# A minibinder for a cupin: greasy surface beside an acidic edge

The target is a cupin from Paracoccaceae, a member of a large family built around a β-barrel; the sequence may be one domain of a longer protein. The site sets a mixed chemical problem. Met30, Met82, Phe86, Pro88, Phe91, Met95, Leu96 and Phe106 offer a greasy surface, which rewards nonpolar side chains. Around it lie charged residues, Arg79, Glu104, Glu107 and Glu108, along with loop backbone that can form hydrogen bonds. A binder has to satisfy both.

Target: MPKIVVTGHENGASVVAKSFDRPTGYFDTMPAFSAVLVWSTGETCSIPLTGDFDASARASVLPAAGEVNLMIVTYPPDRTPMPEGFDPAKFGAEMLSKLPGLAEKFEENGMHTTDTIDFGVILEGALVLKLDDEQTVALSAGDIVVQNGTRHGWSNPGDTPTTVAFTMVGARRA

The starting binder is a 64-residue helical minibinder. Helix 2 lays Phe36, Ile39 and Phe40 near the target's Pro88. Helix 3 supplies most of the other contacts, with greasy residues such as Met54, Leu58 and Val61 and charged ones such as Asp48, Arg50 and Lys56.

Starting binder: MKKKKKKKRKKKFKELKKKMKEFMETGDEEAADEAFKLIFELAQEDPDLRQEVMNKALILVKHA

Modelled complex:
């Protein structure tokens, strides 16, 4: 199981502050889809590390200006069969509940725009970035995408799940 | 058979957009129920439309 290791300070010495298995945030309404906020610097973004991270305490998964958040998302293949008993209304509610702040930015076609600079690293699988004017970029494991607050969407036209680590920096839009 | 199914799905998609508009403009809950039904049908019938119609479900819930 991949790990997340968080370093810190104890009496001025470097230490491992926390070490845990990479979490998942699989949706009840779409069990093949996972999205989870893993870590945040907090708005002050200070060193040394103070306090503990609690995703449930946040009003939004998006970072405020100057804040840095780490999200990990697993995109199932677009052609993944619908779960038995799928309820579209419950899916919509789950998006708003598990991805507050981000879910509100989604347009009806799946494109979304956030006031963030995002560093997306493809950890596993392949994914297609969708931009305006039907532009697309094919990405595979090891590829990195840097989003500068751009309107975009994602597609997984392959036959395996794709996992991406997104480091999102809260930015000011001019 | 495939051509007929594809034309039927396009008609459903147009009806979905119409029912969403009716709900969002008037608050007609019957239109919302019909929109959710069409979303379910389209998501089951056409993998290529699945993500888009599911995003429409999110929009409807957000509006309600």

All the structures here are models, and whether each change helps or hurts binding is likewise a computed prediction that no experiment has checked. Each variant below is compared with the running best, the most favorable design so far.

## Ala43Ile and Leu58Asn

In helix 3, the binder's Leu58 sits among the target's Gly92, Met95, Leu96, Ala103 and Phe106. In helix 2, Ala43 touches Met82. What happens if Leu58 becomes asparagine while Ala43 becomes the larger isoleucine?

The variant is a much poorer predicted binder, and the starting design remains the running best. The model no longer places the binder reliably, so there are no new contacts to read. A likely contributor is the polar amide of Asn58 in greasy surroundings, though Ala43Ile is not tested separately.

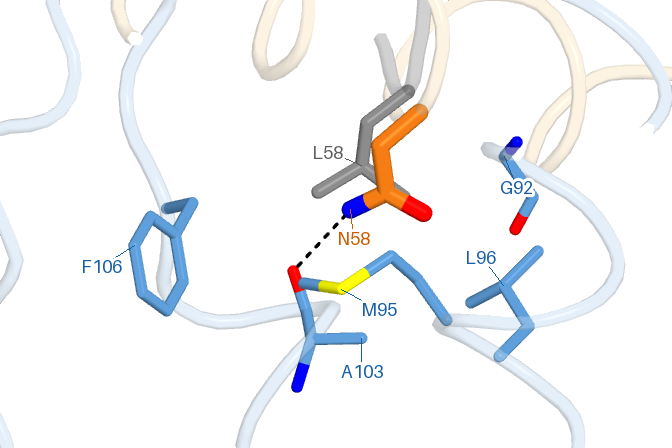
Leu58Asn beside the target's Gly92, Met95, Leu96, Ala103 and Phe106, with the old side chain gray, the new one orange and the target blue. Dashes in these pictures mark polar contacts in a single prediction; the description keeps to bonds found in a majority of the models.

## Arg50Lys and Ala57Leu

Arg50 hydrogen-bonds to the backbone of the target's Thr80 and also touches Met82. Ala57, further along helix 3, rests on Pro88. Can lysine replace the arginine while leucine replaces the alanine?

Modelled binding weakens greatly, and the running best stays. The binder's placement again becomes unreliable. Lysine keeps the positive charge but has fewer hydrogen-bonding groups than arginine, which may matter here. The bulkier Leu57 could equally be responsible.

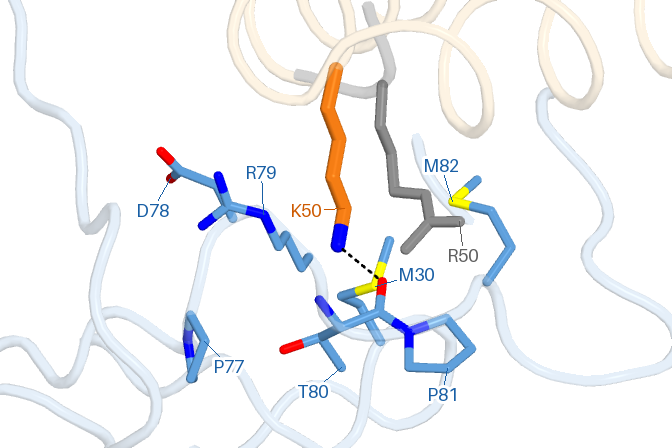
Arg50Lys near the target's Met30, Asp78, Arg79, Thr80 and Met82.

## Ala43Gln and Met54Trp

Met54 in helix 3 lies against four greasy target residues: Met30, Met82, Phe86 and Phe91. Would tryptophan, large and aromatic, do better there, with glutamine at position 43 beside Met82?

This pair is predicted to weaken binding by a large margin, so it is not carried forward. No dependable arrangement emerges from the model. Tryptophan may simply be too big for the space methionine fills, but the polar Gln43 arrives with it and the two effects cannot be told apart.

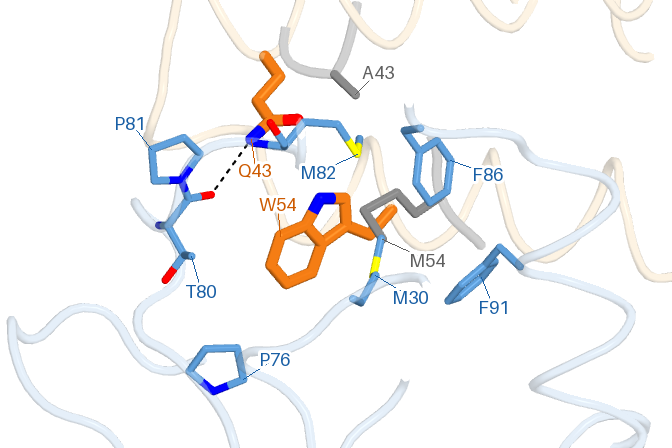
Met54Trp and Ala43Gln near the target's Met30, Met82, Phe86 and Phe91.

## Asn55Ala

Asn55 is a polar residue in helix 3 that touches the target's Gly110. What does trimming it to alanine do?

The modelled interaction gets much stronger, and this single mutation becomes the running best. Ala55 now lies against Glu108. Nearby, Lys56 adds a hydrogen bond to the backbone of Glu108, Gln51 gains one to Asp78, and Glu52 meets Asn109. Met54 loses Met82 and Lys62 loses Leu96. One plausible reason is that alanine is small and suits a helix, letting its neighbors settle closer to the loop.

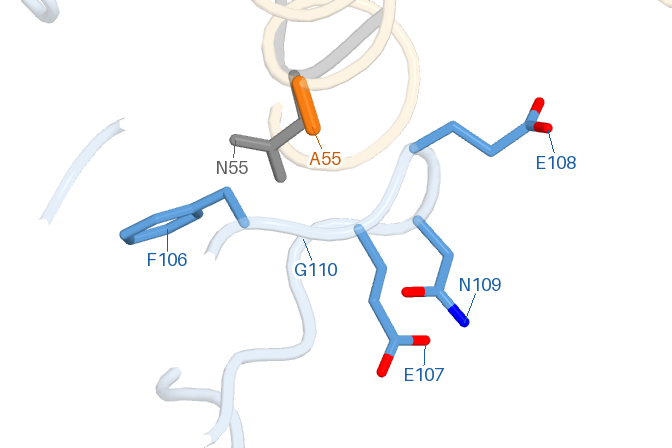
Asn55Ala near the target's Phe106, Glu107, Glu108, Asn109 and Gly110.

## Glu52Ser and Val61Met

Val61, near the end of helix 3, contacts Ala89, Gly92, Ala93 and Leu96. Glu52 touches Asn109. Suppose methionine replaces the valine and serine the glutamate?

The result is a poorer predicted binder, and the running best is unchanged. Met61 keeps Ala89 and Gly92 but loses Ala93 and Leu96, although Lys62 picks up Leu96. Ser52 only grazes Glu108 and Asn109, perhaps because it is so much shorter. The variant does not show which mutation costs more.

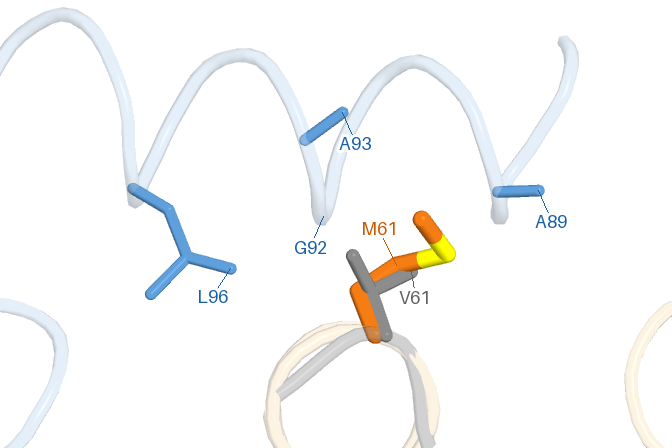
Val61Met near the target's Ala89, Gly92, Ala93 and Leu96.

## Ile39Val and Glu52Leu

Ile39 in helix 2 rests on Pro88, while Glu52 sits by the polar Asn109. How does the design respond to a slightly smaller valine at 39 and a greasy leucine at 52?

Badly, according to the prediction: binding is far weaker, and the running best holds. The model loses confidence in where the binder sits. Leucine is a poor chemical match for a polar loop, which may contribute, but the share due to Ile39Val is unknown.

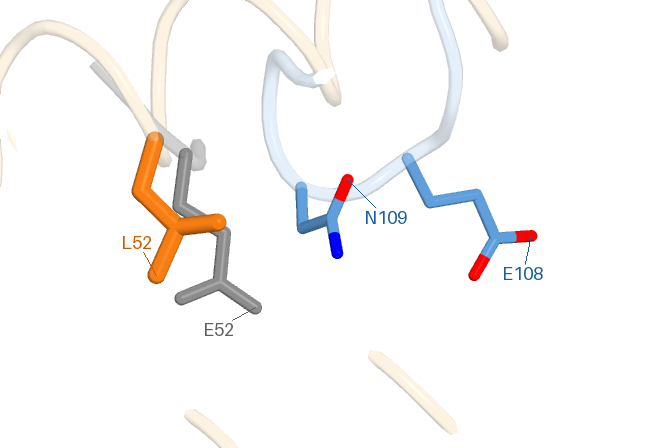
Glu52Leu near the target's Glu108 and Asn109.

## Asp48Asn and Leu58Arg

Asp48, at the start of helix 3, forms a salt bridge with the target's Arg79. Leu58 occupies its greasy surroundings as before. What if asparagine removes the first charge and arginine brings a new one to position 58?

The variant is a much poorer predicted binder and is dropped. Neither new side chain has a trustworthy position. A charged group among Met95, Leu96 and Phe106 is likely to be costly, and the lost salt bridge may add to the damage.

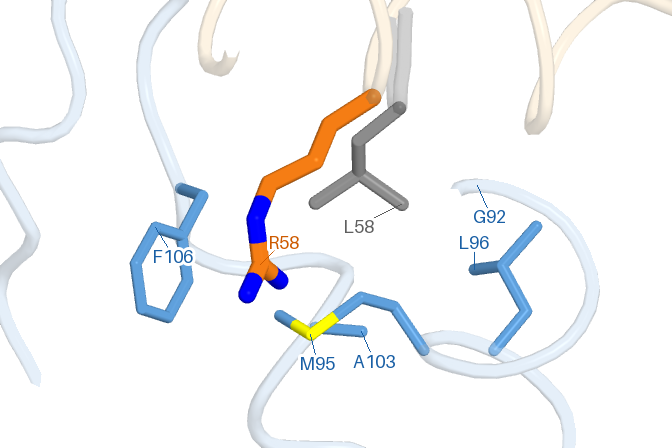
Leu58Arg, laid onto the earlier design's pose, near the target's Gly92, Met95, Leu96, Ala103 and Phe106.

## Met54Leu and Ala55Gly

In the running best, Met54 touches Met30, Phe86 and Phe91, and Ala55 lies on Glu108. Does the design tolerate leucine and glycine at these neighboring positions?

Predicted binding weakens, so both mutations are set aside. Leu54 keeps all three contacts, but Gly55 only brushes Glu107 and Glu108. Lys56 exchanges its side-chain hydrogen bond to the backbone of Glu108 for one made by its own backbone. Lys62 gives up Glu104, while gaining Leu96 and a hydrogen bond to the backbone of Phe106. Glycine's lack of a side chain, which also makes a helix more flexible, may explain part of the loss.

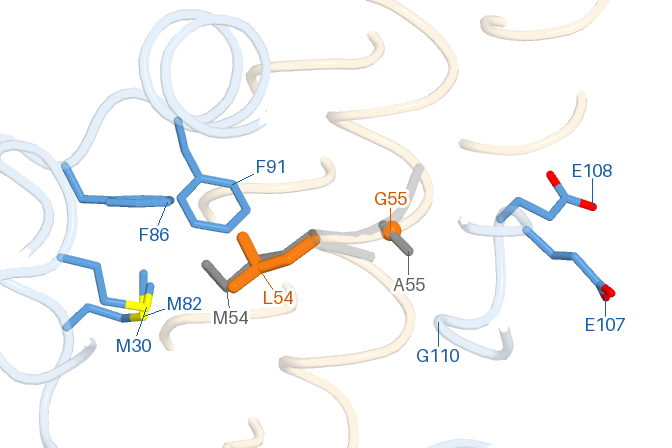
Met54Leu and Ala55Gly near the target's Met30, Phe86, Phe91, Glu107 and Glu108.

## Ala43Ser and Arg50Tyr

Arg50 now hydrogen-bonds to the backbone of both Asp78 and Thr80 and touches Met82. Can tyrosine, aromatic but uncharged, take over, with serine at position 43?

The modelled interaction gets far weaker, and the running best survives. The predicted placement breaks down. Tyrosine cannot offer arginine's charge or its several hydrogen-bonding groups, a reasonable but unproven explanation, since Ala43Ser changes at the same time.

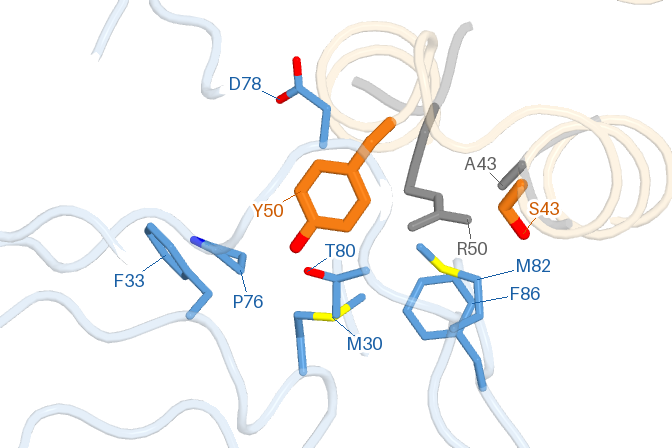
Arg50Tyr and Ala43Ser near the target's Met30, Asp78, Thr80, Met82 and Phe86.

## Gln44Phe, Glu52Ser and Val61Met

Ser52 and Met61 return, joined by a mutation in helix 2, where Gln44 barely reaches Met82. Does a phenylalanine at 44 rescue the pair?

No: this is a much poorer predicted binder than the running best, which stays. Phe44 does find Met82 and Phe86. Ser52 still only skims the loop, and Met61 again holds just Ala89 and Gly92 while Lys62 reaches Leu96. The contacts do not explain why the drop is so large.

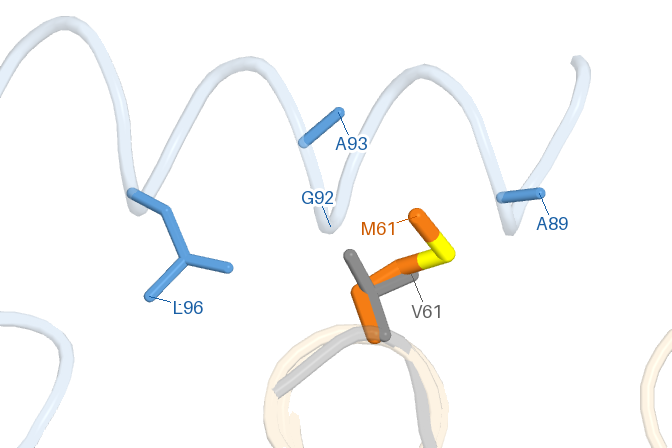
Val61Met near the target's Ala89, Gly92, Ala93 and Leu96.

## Phe36Leu, Leu58Ile and Val61Met

Here three greasy residues are exchanged for other greasy ones. Phe36 lies on Pro88 and Ala89, and Leu58 and Val61 have the neighbors already described. Does reshaping the surface without changing its polarity matter?

It does: the trio is predicted to strengthen binding, and it becomes the running best. Leu36 keeps both of its contacts. Ile58 trades Gly92 for Phe91, and Met61 keeps Ala89, Gly92 and Ala93 but not Leu96. Met20 gains Glu108, while Gln44 and Met54 gain Met82. A better fit between nonpolar shapes is a fair inference, but no one of the three can claim the gain.

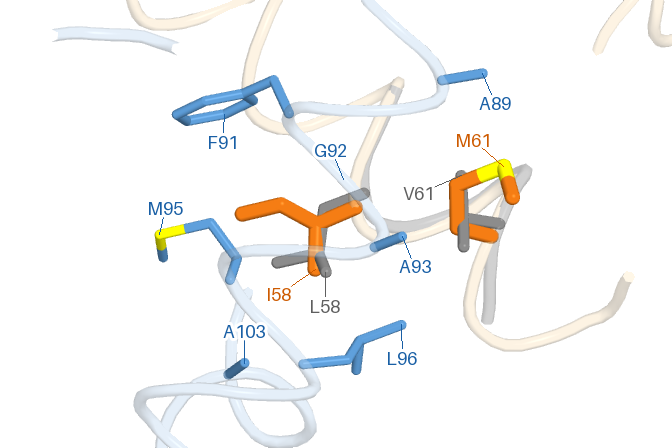
Leu58Ile and Val61Met near the target's Ala89, Phe91, Gly92, Met95 and Leu96.

## Ala55Asn, Ala57Val and Ile59Leu

Three helix 3 positions change at once. Ala55 grazes the loop from Glu107 to Gly110, Ala57 rests on Pro88, and Ile59 lies on Glu107 and Glu108. What do asparagine, valine and leucine do in their places?

Together they make a much poorer predicted binder, and the running best is kept. The model offers no reliable placement. Asn55 restores the side chain whose removal helped earlier, which fits the direction of the change. It may not account for the size, because the starting design carried Asn55 and was still placed at this site.

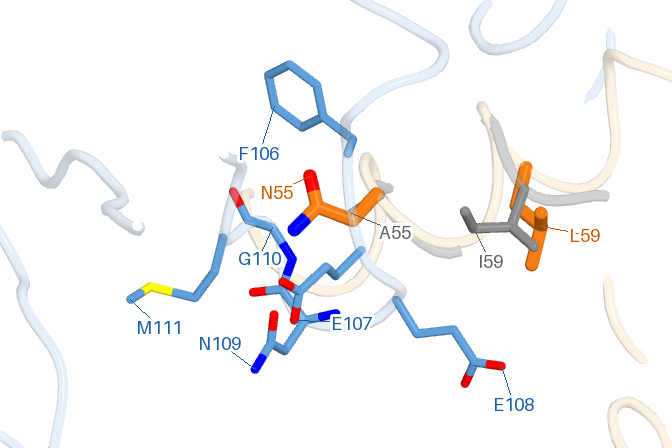
Ile59Leu and Ala55Asn, laid onto the earlier design's pose, near the target's Phe106, Glu107, Glu108, Asn109 and Gly110.

## Gln44Phe and Glu52Ser

With Met61 now part of the running best, Phe44 and Ser52 can be tried without a further change at 61. Is the pair acceptable in this setting?

It is a poorer predicted binder, so the running best does not move. Ser52 hydrogen-bonds to the backbone of Glu108 but gives up Asn109. Phe44 barely meets Met82, where Gln44 had a firmer contact. Met54 also loses Met82, and Met61 loses Ala93. This thinning of greasy contacts may outweigh the new hydrogen bond.

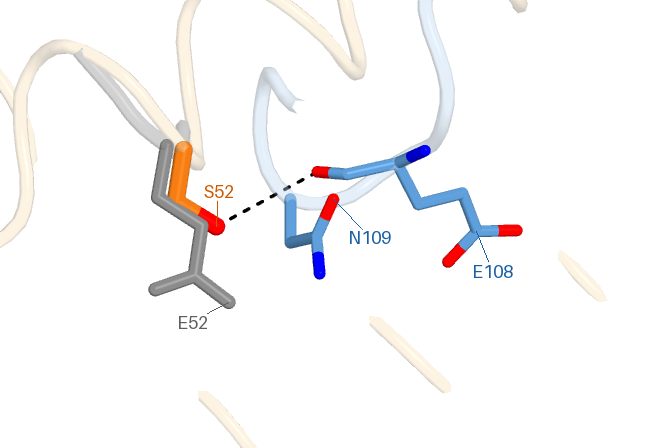
Glu52Ser near the target's Glu108 and Asn109.

## Phe40Ala and Met54Phe

Phe40 in helix 2 touches Phe86 and Pro88; Met54 in helix 3 touches Met30, Met82, Phe86 and Phe91. What if an aromatic ring disappears from the first position and another appears at the second?

The modelled interaction gets stronger, and the double mutant is the new running best. Ala40 keeps only Pro88, while Phe54 holds all four of its predecessor's partners. Ala55 regains Glu108, though Gln44 loses Met82, Gln51 loses Asp78 and Ile58 loses Phe91. An aromatic side chain plausibly suits a setting of two phenylalanines and two methionines, but the two mutations are not separated.

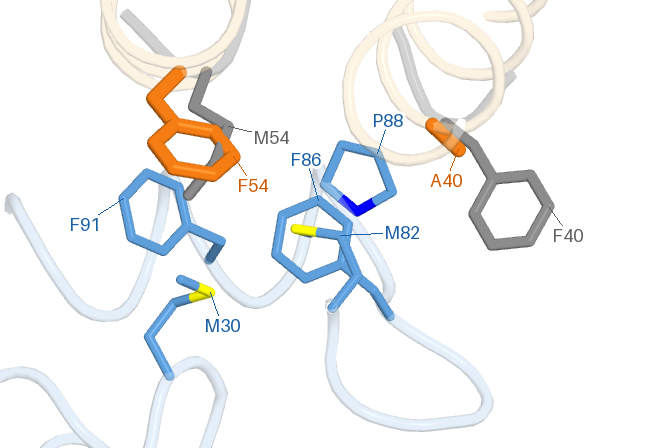
Met54Phe and Phe40Ala near the target's Met30, Met82, Phe86, Pro88 and Phe91.

## Lys5Glu, Gln44Phe and Glu52Ser

Phe44 and Ser52 appear once more, now beside Phe54. Lys5, in helix 1, has no lasting contact with the target. Does adding a charge reversal there change the picture?

Hardly: predicted binding is about level with the running best, which is retained. Glu5 also stays clear of the target, and position 44 still barely reaches Met82. Ser52 again swaps Asn109 for a hydrogen bond to the backbone of Glu108, an exchange that may roughly balance.

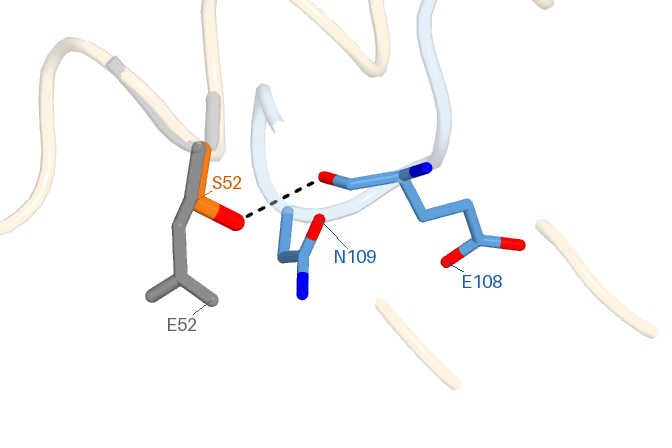
Glu52Ser near the target's Glu108 and Asn109.

## Glu52Lys and Ala55Thr

Glu52 and Ala55 both face the loop containing Glu107 and Glu108. Would a positive lysine and a slightly larger, polar threonine suit it better?

The pair is predicted to weaken binding, and the running best stands. Thr55 gains Phe106, Glu107 and a hydrogen bond to the backbone of Glu107, and Gln51 gains one to Lys130. But Lys52 only skims Glu108 and Asn109. Lys56 no longer lies against Glu108, Ile58 loses Phe106, and Ile59 loses Glu107. Threonine's extra bulk may disturb these neighbors.

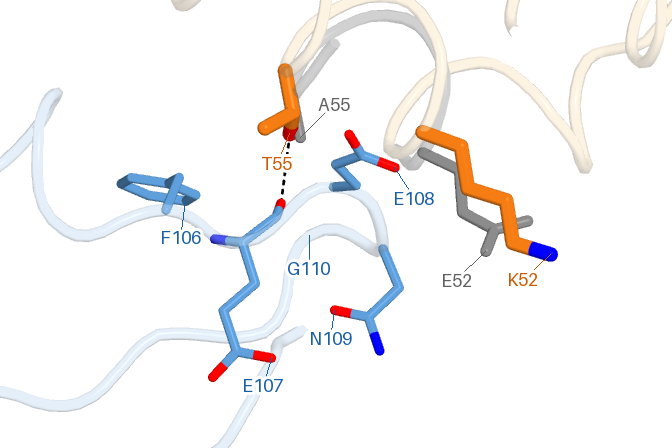
Ala55Thr and Glu52Lys near the target's Phe106, Glu107, Glu108, Asn109 and Gly110.

## Ala55Thr

Was Lys52 the trouble? Here threonine goes in alone, with Glu52 left in place.

The single mutation still gives a poorer predicted binder, so Ala55 remains in the running best. Thr55 reaches Phe106, Glu107, Glu108 and Gly110, more than alanine does, yet Lys56, Ile58 and Ile59 suffer the same losses as before. Threonine is therefore unfavorable by itself, plausibly because its gains come at its neighbors' expense.

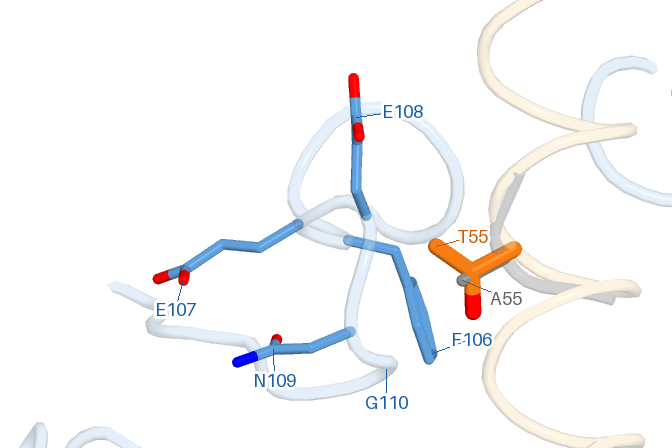
Ala55Thr near the target's Phe106, Glu107, Glu108, Asn109 and Gly110.

## Phe54Val, Ile59Lys and Met61Ala

Two greasy side chains shrink, and a lysine arrives at 59, next to Glu107 and Glu108. Can the added charge make up for the lost bulk?

Not in the prediction: binding weakens, and the running best is unchanged. Val54 keeps Phe86 and Phe91 but loses Met30 and Met82. Ala61 keeps only Gly92, and Ile58 loses Leu96. Lys59 holds both glutamates, and Gln44 and Gln51 gain hydrogen bonds to the backbone of Pro83 and to Asp78. Lost greasy contact is the likeliest cause, though the separate shares are unknown.

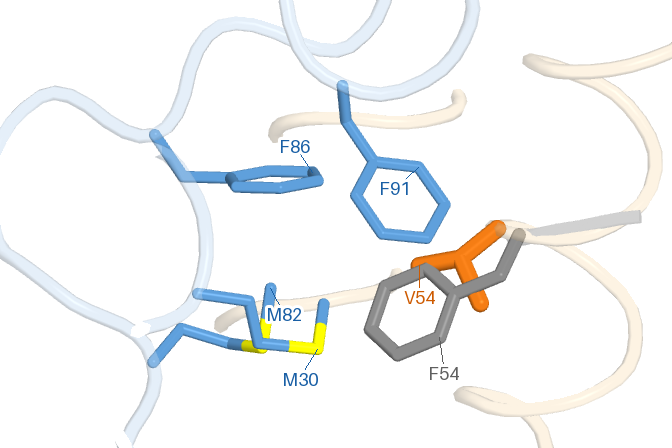
Phe54Val near the target's Met30, Met82, Phe86 and Phe91.

## The best design

The overall best is the variant that introduced Phe40Ala and Met54Phe, which also carries Asn55Ala, Phe36Leu, Leu58Ile and Val61Met. It is predicted to bind far better than the starting design.

Final binder: MKKKKKKKRKKKFKELKKKMKEFMETGDEEAADEALKLIAELAQEDPDLRQEVFAKAIILMKHA

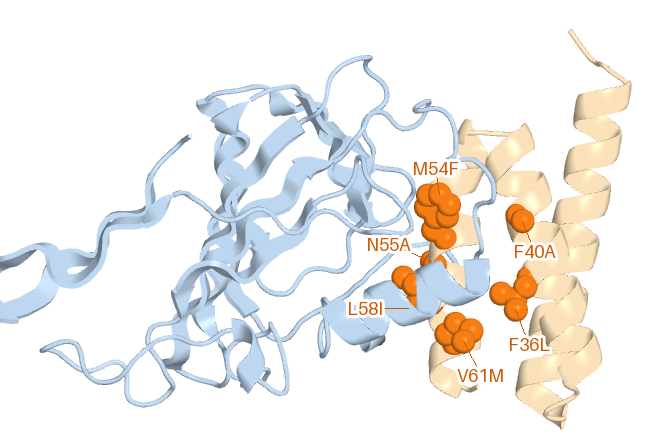
The whole final complex, with the target pale blue, the binder pale orange and the side chains that differ from the start shown as orange spheres.

## What this target wants from a binder

The predictions favor a greasy core on helix 3. Position 54 wants a side chain that reaches Met30, Met82, Phe86 and Phe91. Phenylalanine is in the best design, while variants with tryptophan, leucine or valine fare worse, always alongside other mutations. Position 58 wants leucine or isoleucine among Met95, Leu96, Ala103 and Phe106; both variants with a polar or charged residue there fail badly. Methionine at 61 appears in the best design, but its value seems to depend on its companions.

Position 55 gives the clearest lesson, because two variants test it alone. Alanine beats asparagine and threonine, and glycine also loses in a paired variant. Small but not absent is the safest reading.

On helix 2, Leu36, Ile39 and Ala40 supply modest nonpolar contact with Pro88. Alanine is the safe choice at 43 and 57, since every variant that replaces either one loses, though never in isolation.

At the polar edge, the predictions favor keeping Arg50 for the backbone of Asp78 and Thr80, and Lys56 for Glu108. Asp48 began with a salt bridge to Arg79, and its one replacement came in a failed pair. Position 52 is more forgiving: serine can match glutamate in the latest setting, while leucine appears only in a failing variant.

Above all, avoid polar or charged groups in the greasy core, and avoid extra bulk where helix 3 runs close to the loop. A new contact is worth little if neighboring residues lose theirs.